Designing an antibody Fv against a cupin protein

The surface covered by this antibody was mostly beta strand, with adjoining loops, and it mixed aromatic side chains with acidic ones. It belonged to our target, a cupin superfamily enzyme from Gammaproteobacteria. Every structure and outcome described here was a computational prediction, and none came from an experiment.

The target sequence, possibly a single domain of the protein: MPEIKIVKNPTEDFLKQIGVASWETWDCPVTEFRLDFDETEKAYILEGEIVVTPDGAASVTIVPGDYVEFPAGLKSMWRVTKQLKKHYSYD

The starting heavy and light variable domains: VH: QVQLQESGPGLVKPSETLSLTCAVSGYSIKNFPLGGWIRQPPGKGLEWIGSILSTGITSYNPSLKSRVTISVDTSKNQFSLKLSSVTAADTAVYYCAGQSLGPRRKLNWGQGTLVTVSS VL: QSVLTQPPSVSAAPGQKVTISCSGSSSSSNFDNLSWYQQLPGTAPKRLIYDSSRRPSGIPDRFSGSKSGTSATLGITGLQTGDEADYYCGTRGSSLRWVFGGGTKLEIK

Here is the predicted structure of the unmutated complex.
Amino acid sequence: MPEIKIVKNPTEDFLKQIGVASWETWDCPVTEFRLDFDETEKAYILEGEIVVTPDGAASVTIVPGDYVEFPAGLKSMWRVTKQLKKHYSYD
Amino acid sequence: QVQLQESGPGLVKPSETLSLTCAVSGYSIKNFPLGGWIRQPPGKGLEWIGSILSTGITSYNPSLKSRVTISVDTSKNQFSLKLSSVTAADTAVYYCAGQSLGPRRKLNWGQGTLVTVSS
Amino acid sequence: QSVLTQPPSVSAAPGQKVTISCSGSSSSSNFDNLSWYQQLPGTAPKRLIYDSSRRPSGIPDRFSGSKSGTSATLGITGLQTGDEADYYCGTRGSSLRWVFGGGTKLEIK
């Protein structure tokens, strides 16, 4: 089972080292949908809230200030419970 | 494999309502998607008309907003376009399109259908 | 509403290189998740590039993309006559909006 990695409130030095400020942003309204990953996505949550349920696993709630890695091979259901904005990168 | 297919009249009279349906196969729009309509007048560029989530939330091109209604029927796996009060300027190839939500998801296009506005 | 500006046409000979530009308005938010599409006559657009520089499977590496600030570029090397088409940049703007450039006609000689 691919596991979602979450680092809550990482240091500003960590975020600068990986270059989060230069990553693209993405937004999403309150909704739900399936999202399957063929590549690992790194993300830093700016606004909103998601509940991500990996297939066959317990759900995880992700909130602003979370750094997250969604691993390649993850199959999941997303519930956006508050309008979401995040930085993301596949590099 | 996701497929999208437009259907509806190819000829519409001025002042009437253009009405198209997009049938989606290979994927349940209940689980997703963002559906939408894009048009292309002959010899011209692409114009986004509007989009809809399976939940019914819409967004419309401001230049068309007063004349556009997009709706979704998840039980039929379809979404639709109505464009009211058409003129010759609305003659175009109309594409339906859809994608899963997520920053990397590709936009899947229908084949397009020519709608001519003429008396 | 945000506008993506492209030159109306470019031309080059077979085997040469061409670039096609895509510029955002002074409101720079429209350049996230930027894609490039090829449209052959009578067909629906086909995605060549996503996330400004990445190629979907099956797209040869002679198609390339880059972005700097509010400007993006599609590069095509080793031009073939089959590359003659209209090319559009496009982005998913904020929320549920799709934004397209006006299109660039590529003429091969």

Binder residues carry H: or L: for the heavy or light chain, and target residues have no prefix. Numbering is sequential along each chain and follows no antibody scheme.

At the start, CDR-H3 lay across the aromatic residues, with H:L101 against F33, H:P103 against W26 and Y88, and H:R104 against Y90. Salt bridges joined H:R104 and L:R54 to E39, and L:K67 to E24. Each trial edited the best design so far, which we will call the parent, and was compared with it.

1. H:P103F, in CDR-H3, was predicted to impair binding. The proline had rested against W26 and Y88, and with phenylalanine there the binder could not be placed reliably. Proline is compact and restrains the backbone, and either property may have mattered. The parent was kept.

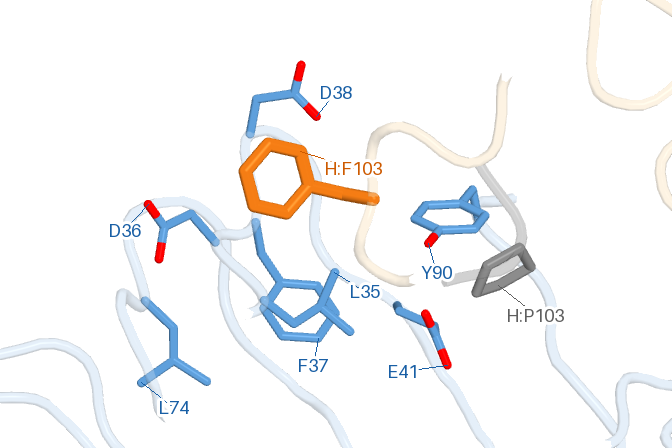
H:P103F overlaid on the parent's pose near L35, E41 and Y90, with the old side chain gray, the new one orange and target residues blue. Only one of the repeated predictions is pictured each time, with dashes for its possible hydrogen bonds; the text follows the consensus of the predictions, so the two can differ.

2. With H:L101F + H:P103E + L:R54L, predicted affinity fell sharply. The CDR-H3 edits replaced residues touching F33, W26 and Y88, while the CDR-L2 edit removed a positive partner for E39. No dependable pose emerged. A more negative binder may have suited this acidic surface poorly, but no single edit could be blamed.

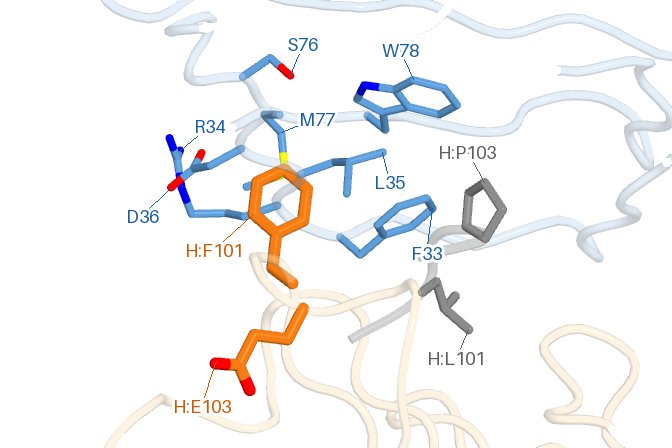
H:L101F and H:P103E overlaid on the parent's pose, near F33, R34 and L35.

3. H:N31F + L:S94N + L:S95D was expected to be a weaker binder. In the parent, H:N31 of CDR-H1 lay against R34, and both CDR-L3 serines only grazed D27. The new aspartate might have repelled D27, although the variant's placement was too uncertain to tell.

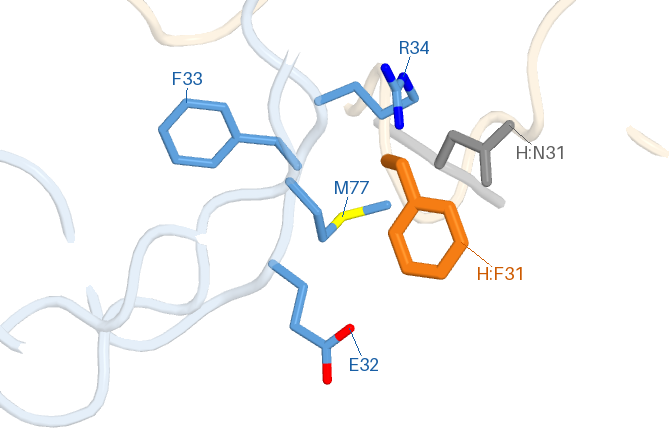
H:N31F with E32, F33, R34 and M77.

4. L:D32E, in CDR-L1, left predicted affinity about the same. The aspartate had hydrogen-bonded to T25 while sitting near the like charge of E24. The longer glutamate reached W26 but approached D27, apparently exchanging one repulsion for another. Hydrogen bonds from L:N33 to Y88 and L:S52 to E24 also disappeared. The edit was not retained.

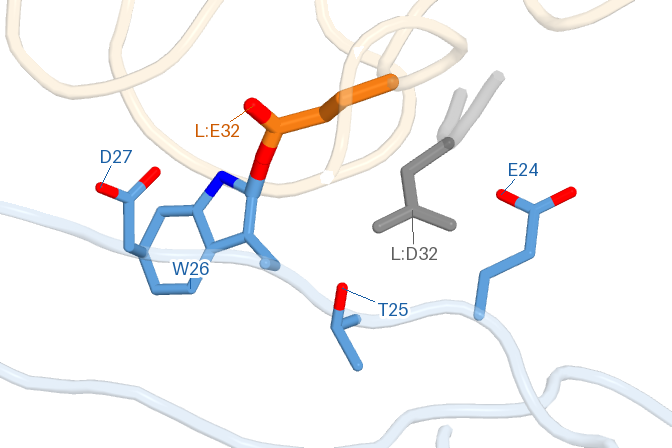
L:D32E beside E24, T25, W26 and D27.

5. With H:R105A, the modelled interface improved. Neither side chain at this CDR-H3 position made steady contact with the target, so the effect was probably indirect. H:S100 gained a hydrogen bond to the R34 backbone, and L:D32 switched its bond from T25 to Y88, which lost those from L:N33 and L:D51. This variant became the parent.

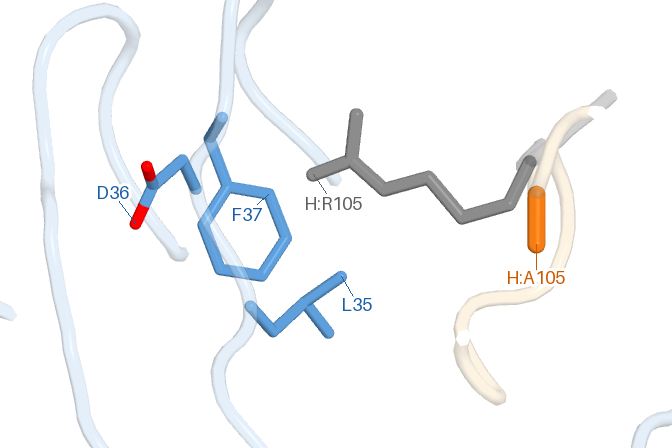
H:R105A with L35, D36 and F37.

6. H:N31H + H:P103L + L:S94F was predicted to diminish binding greatly. The histidine kept R34 and added M77, the leucine kept W26 and Y88 and added Y90, and the phenylalanine settled against D27. These added contacts did not explain the result, though losing the proline's rigidity was again a possibility.

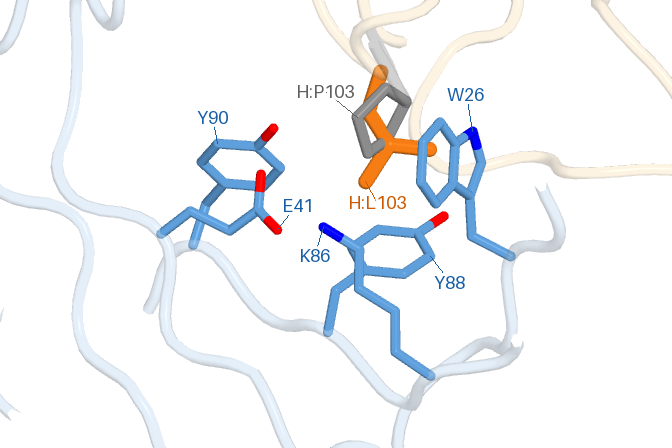
H:P103L among W26, Y88 and Y90.

7. Predicted affinity fell with H:R104V. Valine preserved this CDR-H3 position's contact with Y90 but could not replace the salt bridge to E39. L:R54 also came to lie against Y90, which apparently did not make up for the lost charge pair in this parent.

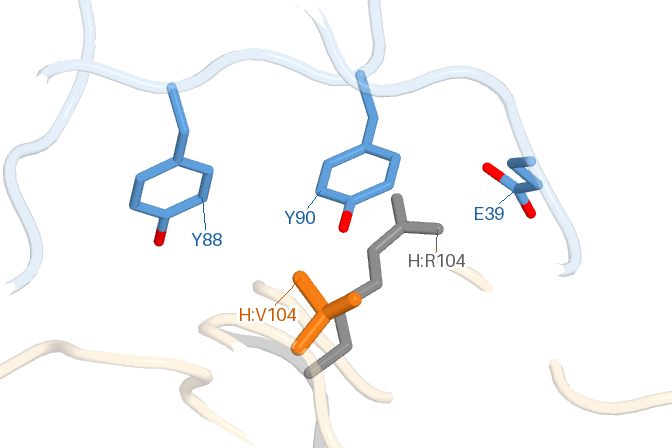
H:R104V with E39, Y88 and Y90.

8. H:N31G made little difference to predicted binding. The asparagine's packing against R34 gave way to a hydrogen bond between the two backbones, and H:Y27 picked up contact with R34. Those gains may have offset the missing side chain. The parent stayed as it was.

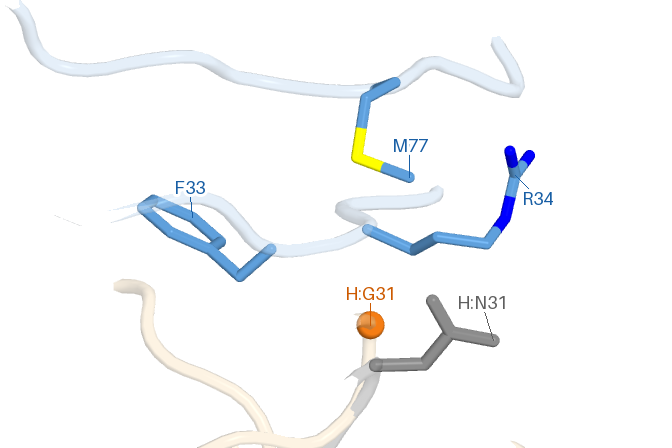
H:N31G near F33, R34 and M77.

9. With H:R104Y, the modelled interface deteriorated severely. Like valine, tyrosine kept Y90 and gave up the E39 salt bridge. This time the hydrogen bonds from H:S100 to R34 and L:D32 to Y88 went too, although L:N33 regained Y88 and L:R54 met Y90. The bulky ring may have disturbed the surrounding loops.

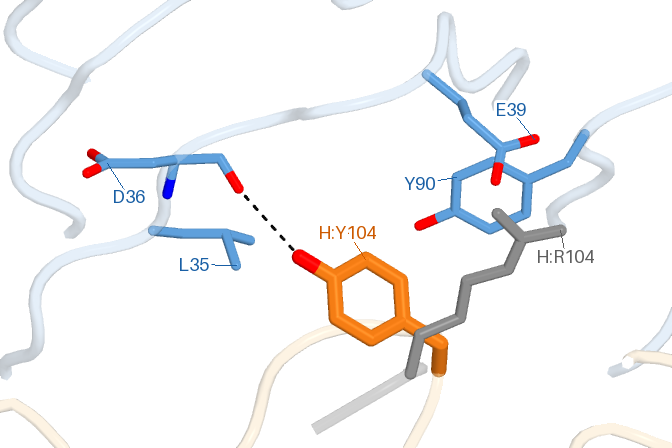
H:R104Y with L35, D36, E39 and Y90.

10. L:D32N was predicted to boost binding. The aspartate had bonded to Y88 but remained close to E24, whereas the neutral asparagine bonded to the T25 backbone. H:N31 also gained a backbone hydrogen bond with R34. Since glutamate had kept the charge and brought no benefit, relief of repulsion was a reasonable explanation. The edit was carried forward.

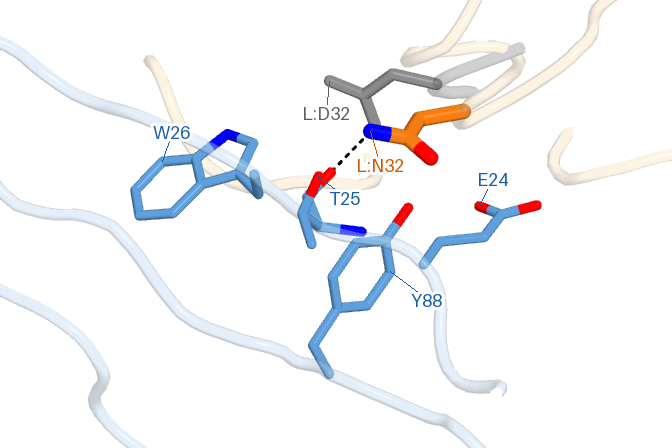
L:D32N beside E24, T25, W26 and Y88.

11. Predicted affinity rose with H:T55N, in CDR-H2. Threonine had only brushed T31, while asparagine's amide reached the V30 backbone and formed a hydrogen bond. H:F32 now lay against R34, H:L53 against T31 and L:N30 against E24. Together these gains seemed to outweigh the loss of the H:S100 bond to R34, and the variant became the parent.

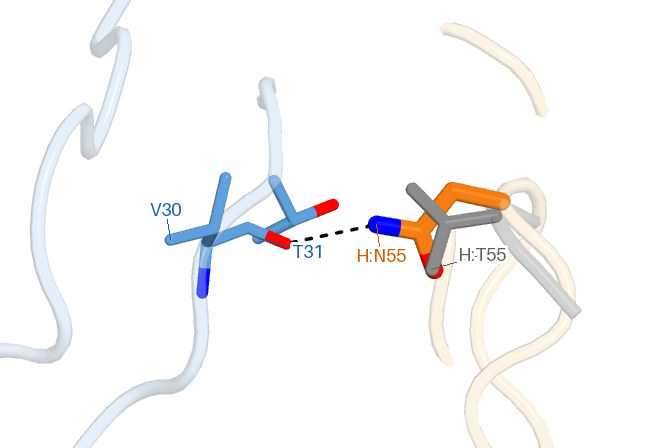
H:T55N with V30 and T31.

12. H:S54L, also in CDR-H2, was predicted to impair binding. Neither serine nor leucine steadily touched the target, yet H:N31 and H:F32 both lost their hold on R34. The larger side chain may have displaced the neighbouring CDR-H1 loop. The edit was dropped.

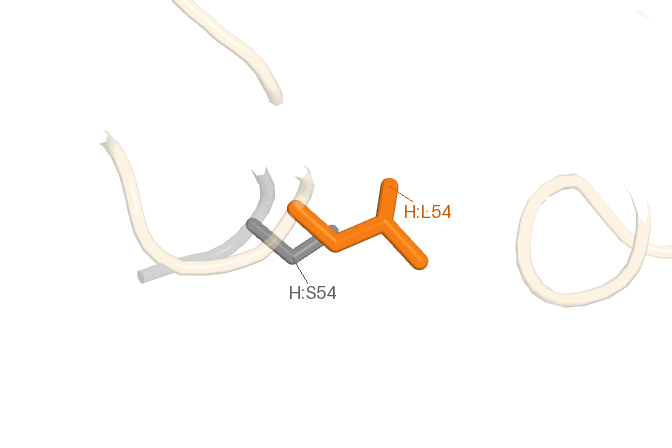
H:S54L, with no target residue near enough to be drawn.

13. H:G35L + L:N30I + L:N33G was expected to be a much weaker binder. In CDR-L1, isoleucine lost the asparagine's contact with E24 and hydrogen bond to T25, while the new glycine only skimmed Y88. The edited CDR-H1 position had no steady target contact before or after, but H:N31 and H:F32 again let go of R34. New L:N32 contacts with W26 and D27 did not rescue the design, and the edits' effects could not be separated.

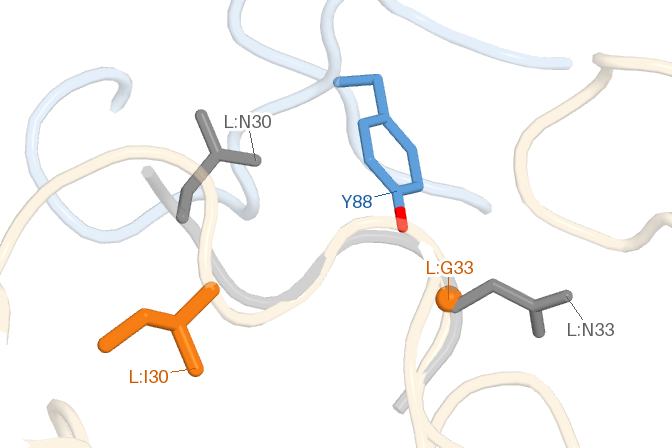
L:N30I and L:N33G near Y88, with the parent overlaid on the variant's pose.

14. With H:L101I + H:P103Y + L:S94I, predicted affinity fell steeply. The tyrosine kept W26 and Y88 and hydrogen-bonded to E41 and K86, while the light-chain isoleucine merely grazed D27. However, H:I101 lost leucine's contact with F33 and its backbone bond to W26, and CDR-H1 lost contacts with R34. A reshaped CDR-H3 may have cost more than the new bonds supplied.

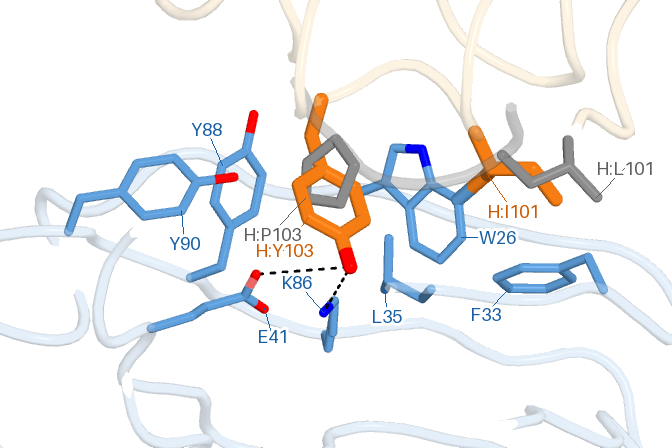
H:P103Y and H:L101I among W26, F33, E41, K86 and Y88.

15. The modelled interface deteriorated with H:F32L, in CDR-H1. Phenylalanine had rested against R34, whereas leucine found no steady partner. H:N31 lost R34 as well, and L:N30 lost its packing against E24. An aromatic face can pair favorably with arginine, which may be why another hydrophobic residue was no substitute.

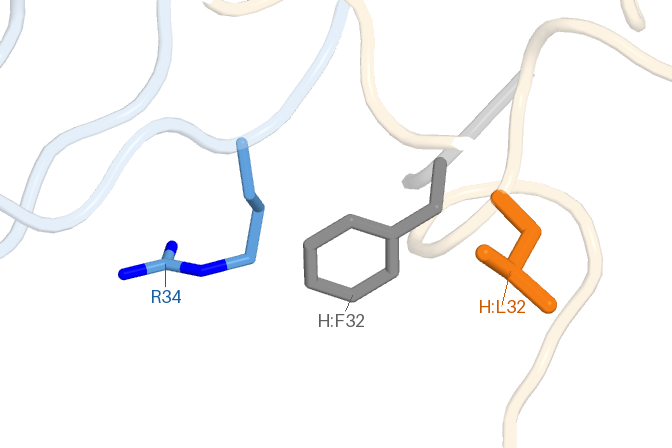
H:F32L with R34.

16. H:Q99G + H:R104V + L:R97S was predicted to improve binding. Valine kept Y90 but gave up arginine's salt bridges, by then to both D38 and E39. The other edited positions, in CDR-H3 and CDR-L3, had no steady target contact before or after. H:S100 regained its bond to R34, the L:N33 backbone bonded to E24, and L:R54 met Y90, while L:N30, L:N32 and L:R92 lost contacts with E24, T25 and D27, respectively. Valine alone had been unfavorable in trial 7, so its companions or the changed parent probably made the difference. All three edits were kept.

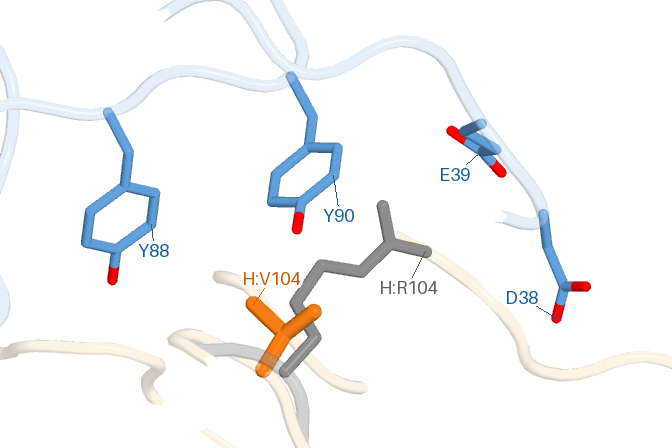
H:R104V with D38, E39, Y88 and Y90.

The best design overall came from trial 16 and was expected to be a far stronger binder than the start. It carried H:T55N + H:Q99G + H:R104V + H:R105A + L:D32N + L:R97S, and its interface was modelled with confidence.

The final sequences: VH: QVQLQESGPGLVKPSETLSLTCAVSGYSIKNFPLGGWIRQPPGKGLEWIGSILSNGITSYNPSLKSRVTISVDTSKNQFSLKLSSVTAADTAVYYCAGGSLGPVAKLNWGQGTLVTVSS VL: QSVLTQPPSVSAAPGQKVTISCSGSSSSSNFNNLSWYQQLPGTAPKRLIYDSSRRPSGIPDRFSGSKSGTSATLGITGLQTGDEADYYCGTRGSSLSWVFGGGTKLEIK

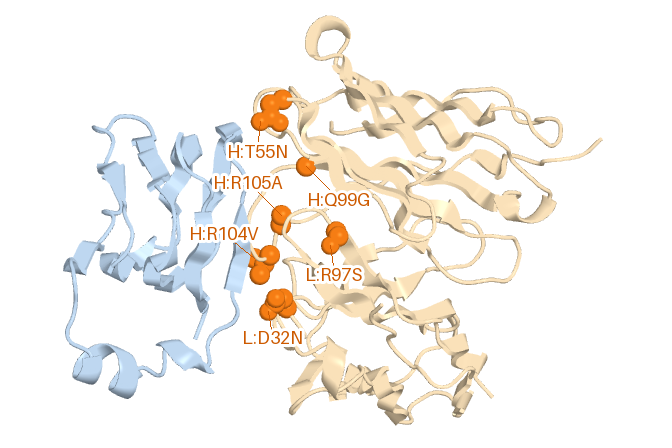
The whole final complex, with the target pale blue, the binder pale orange and side chains that differ from the start as orange spheres.

So what did this target want from a binder? Over its aromatic residues, the predictions favored modestly sized nonpolar side chains in CDR-H3: H:L101 on F33 and H:P103 on W26 and Y88. Every variant that replaced the proline fared worse, although only phenylalanine was tested alone. Beside Y90, H:R104 beat both single substitutions, and valine succeeded only in combination.

Around that centre, the predictions favored an aromatic H:F32 against R34, an amide at H:N55 to reach the V30 backbone, a neutral L:N32 near the acidic edge, and a small H:A105. The final interface also retained H:L53 on P29 and the positive L:R54 and L:K67 opposite E39 and E24. The things to avoid were an acid in place of L:N32, tyrosine in place of H:V104, and leucine in place of H:S54, which appeared to loosen the hold on R34 without steadily touching the target itself.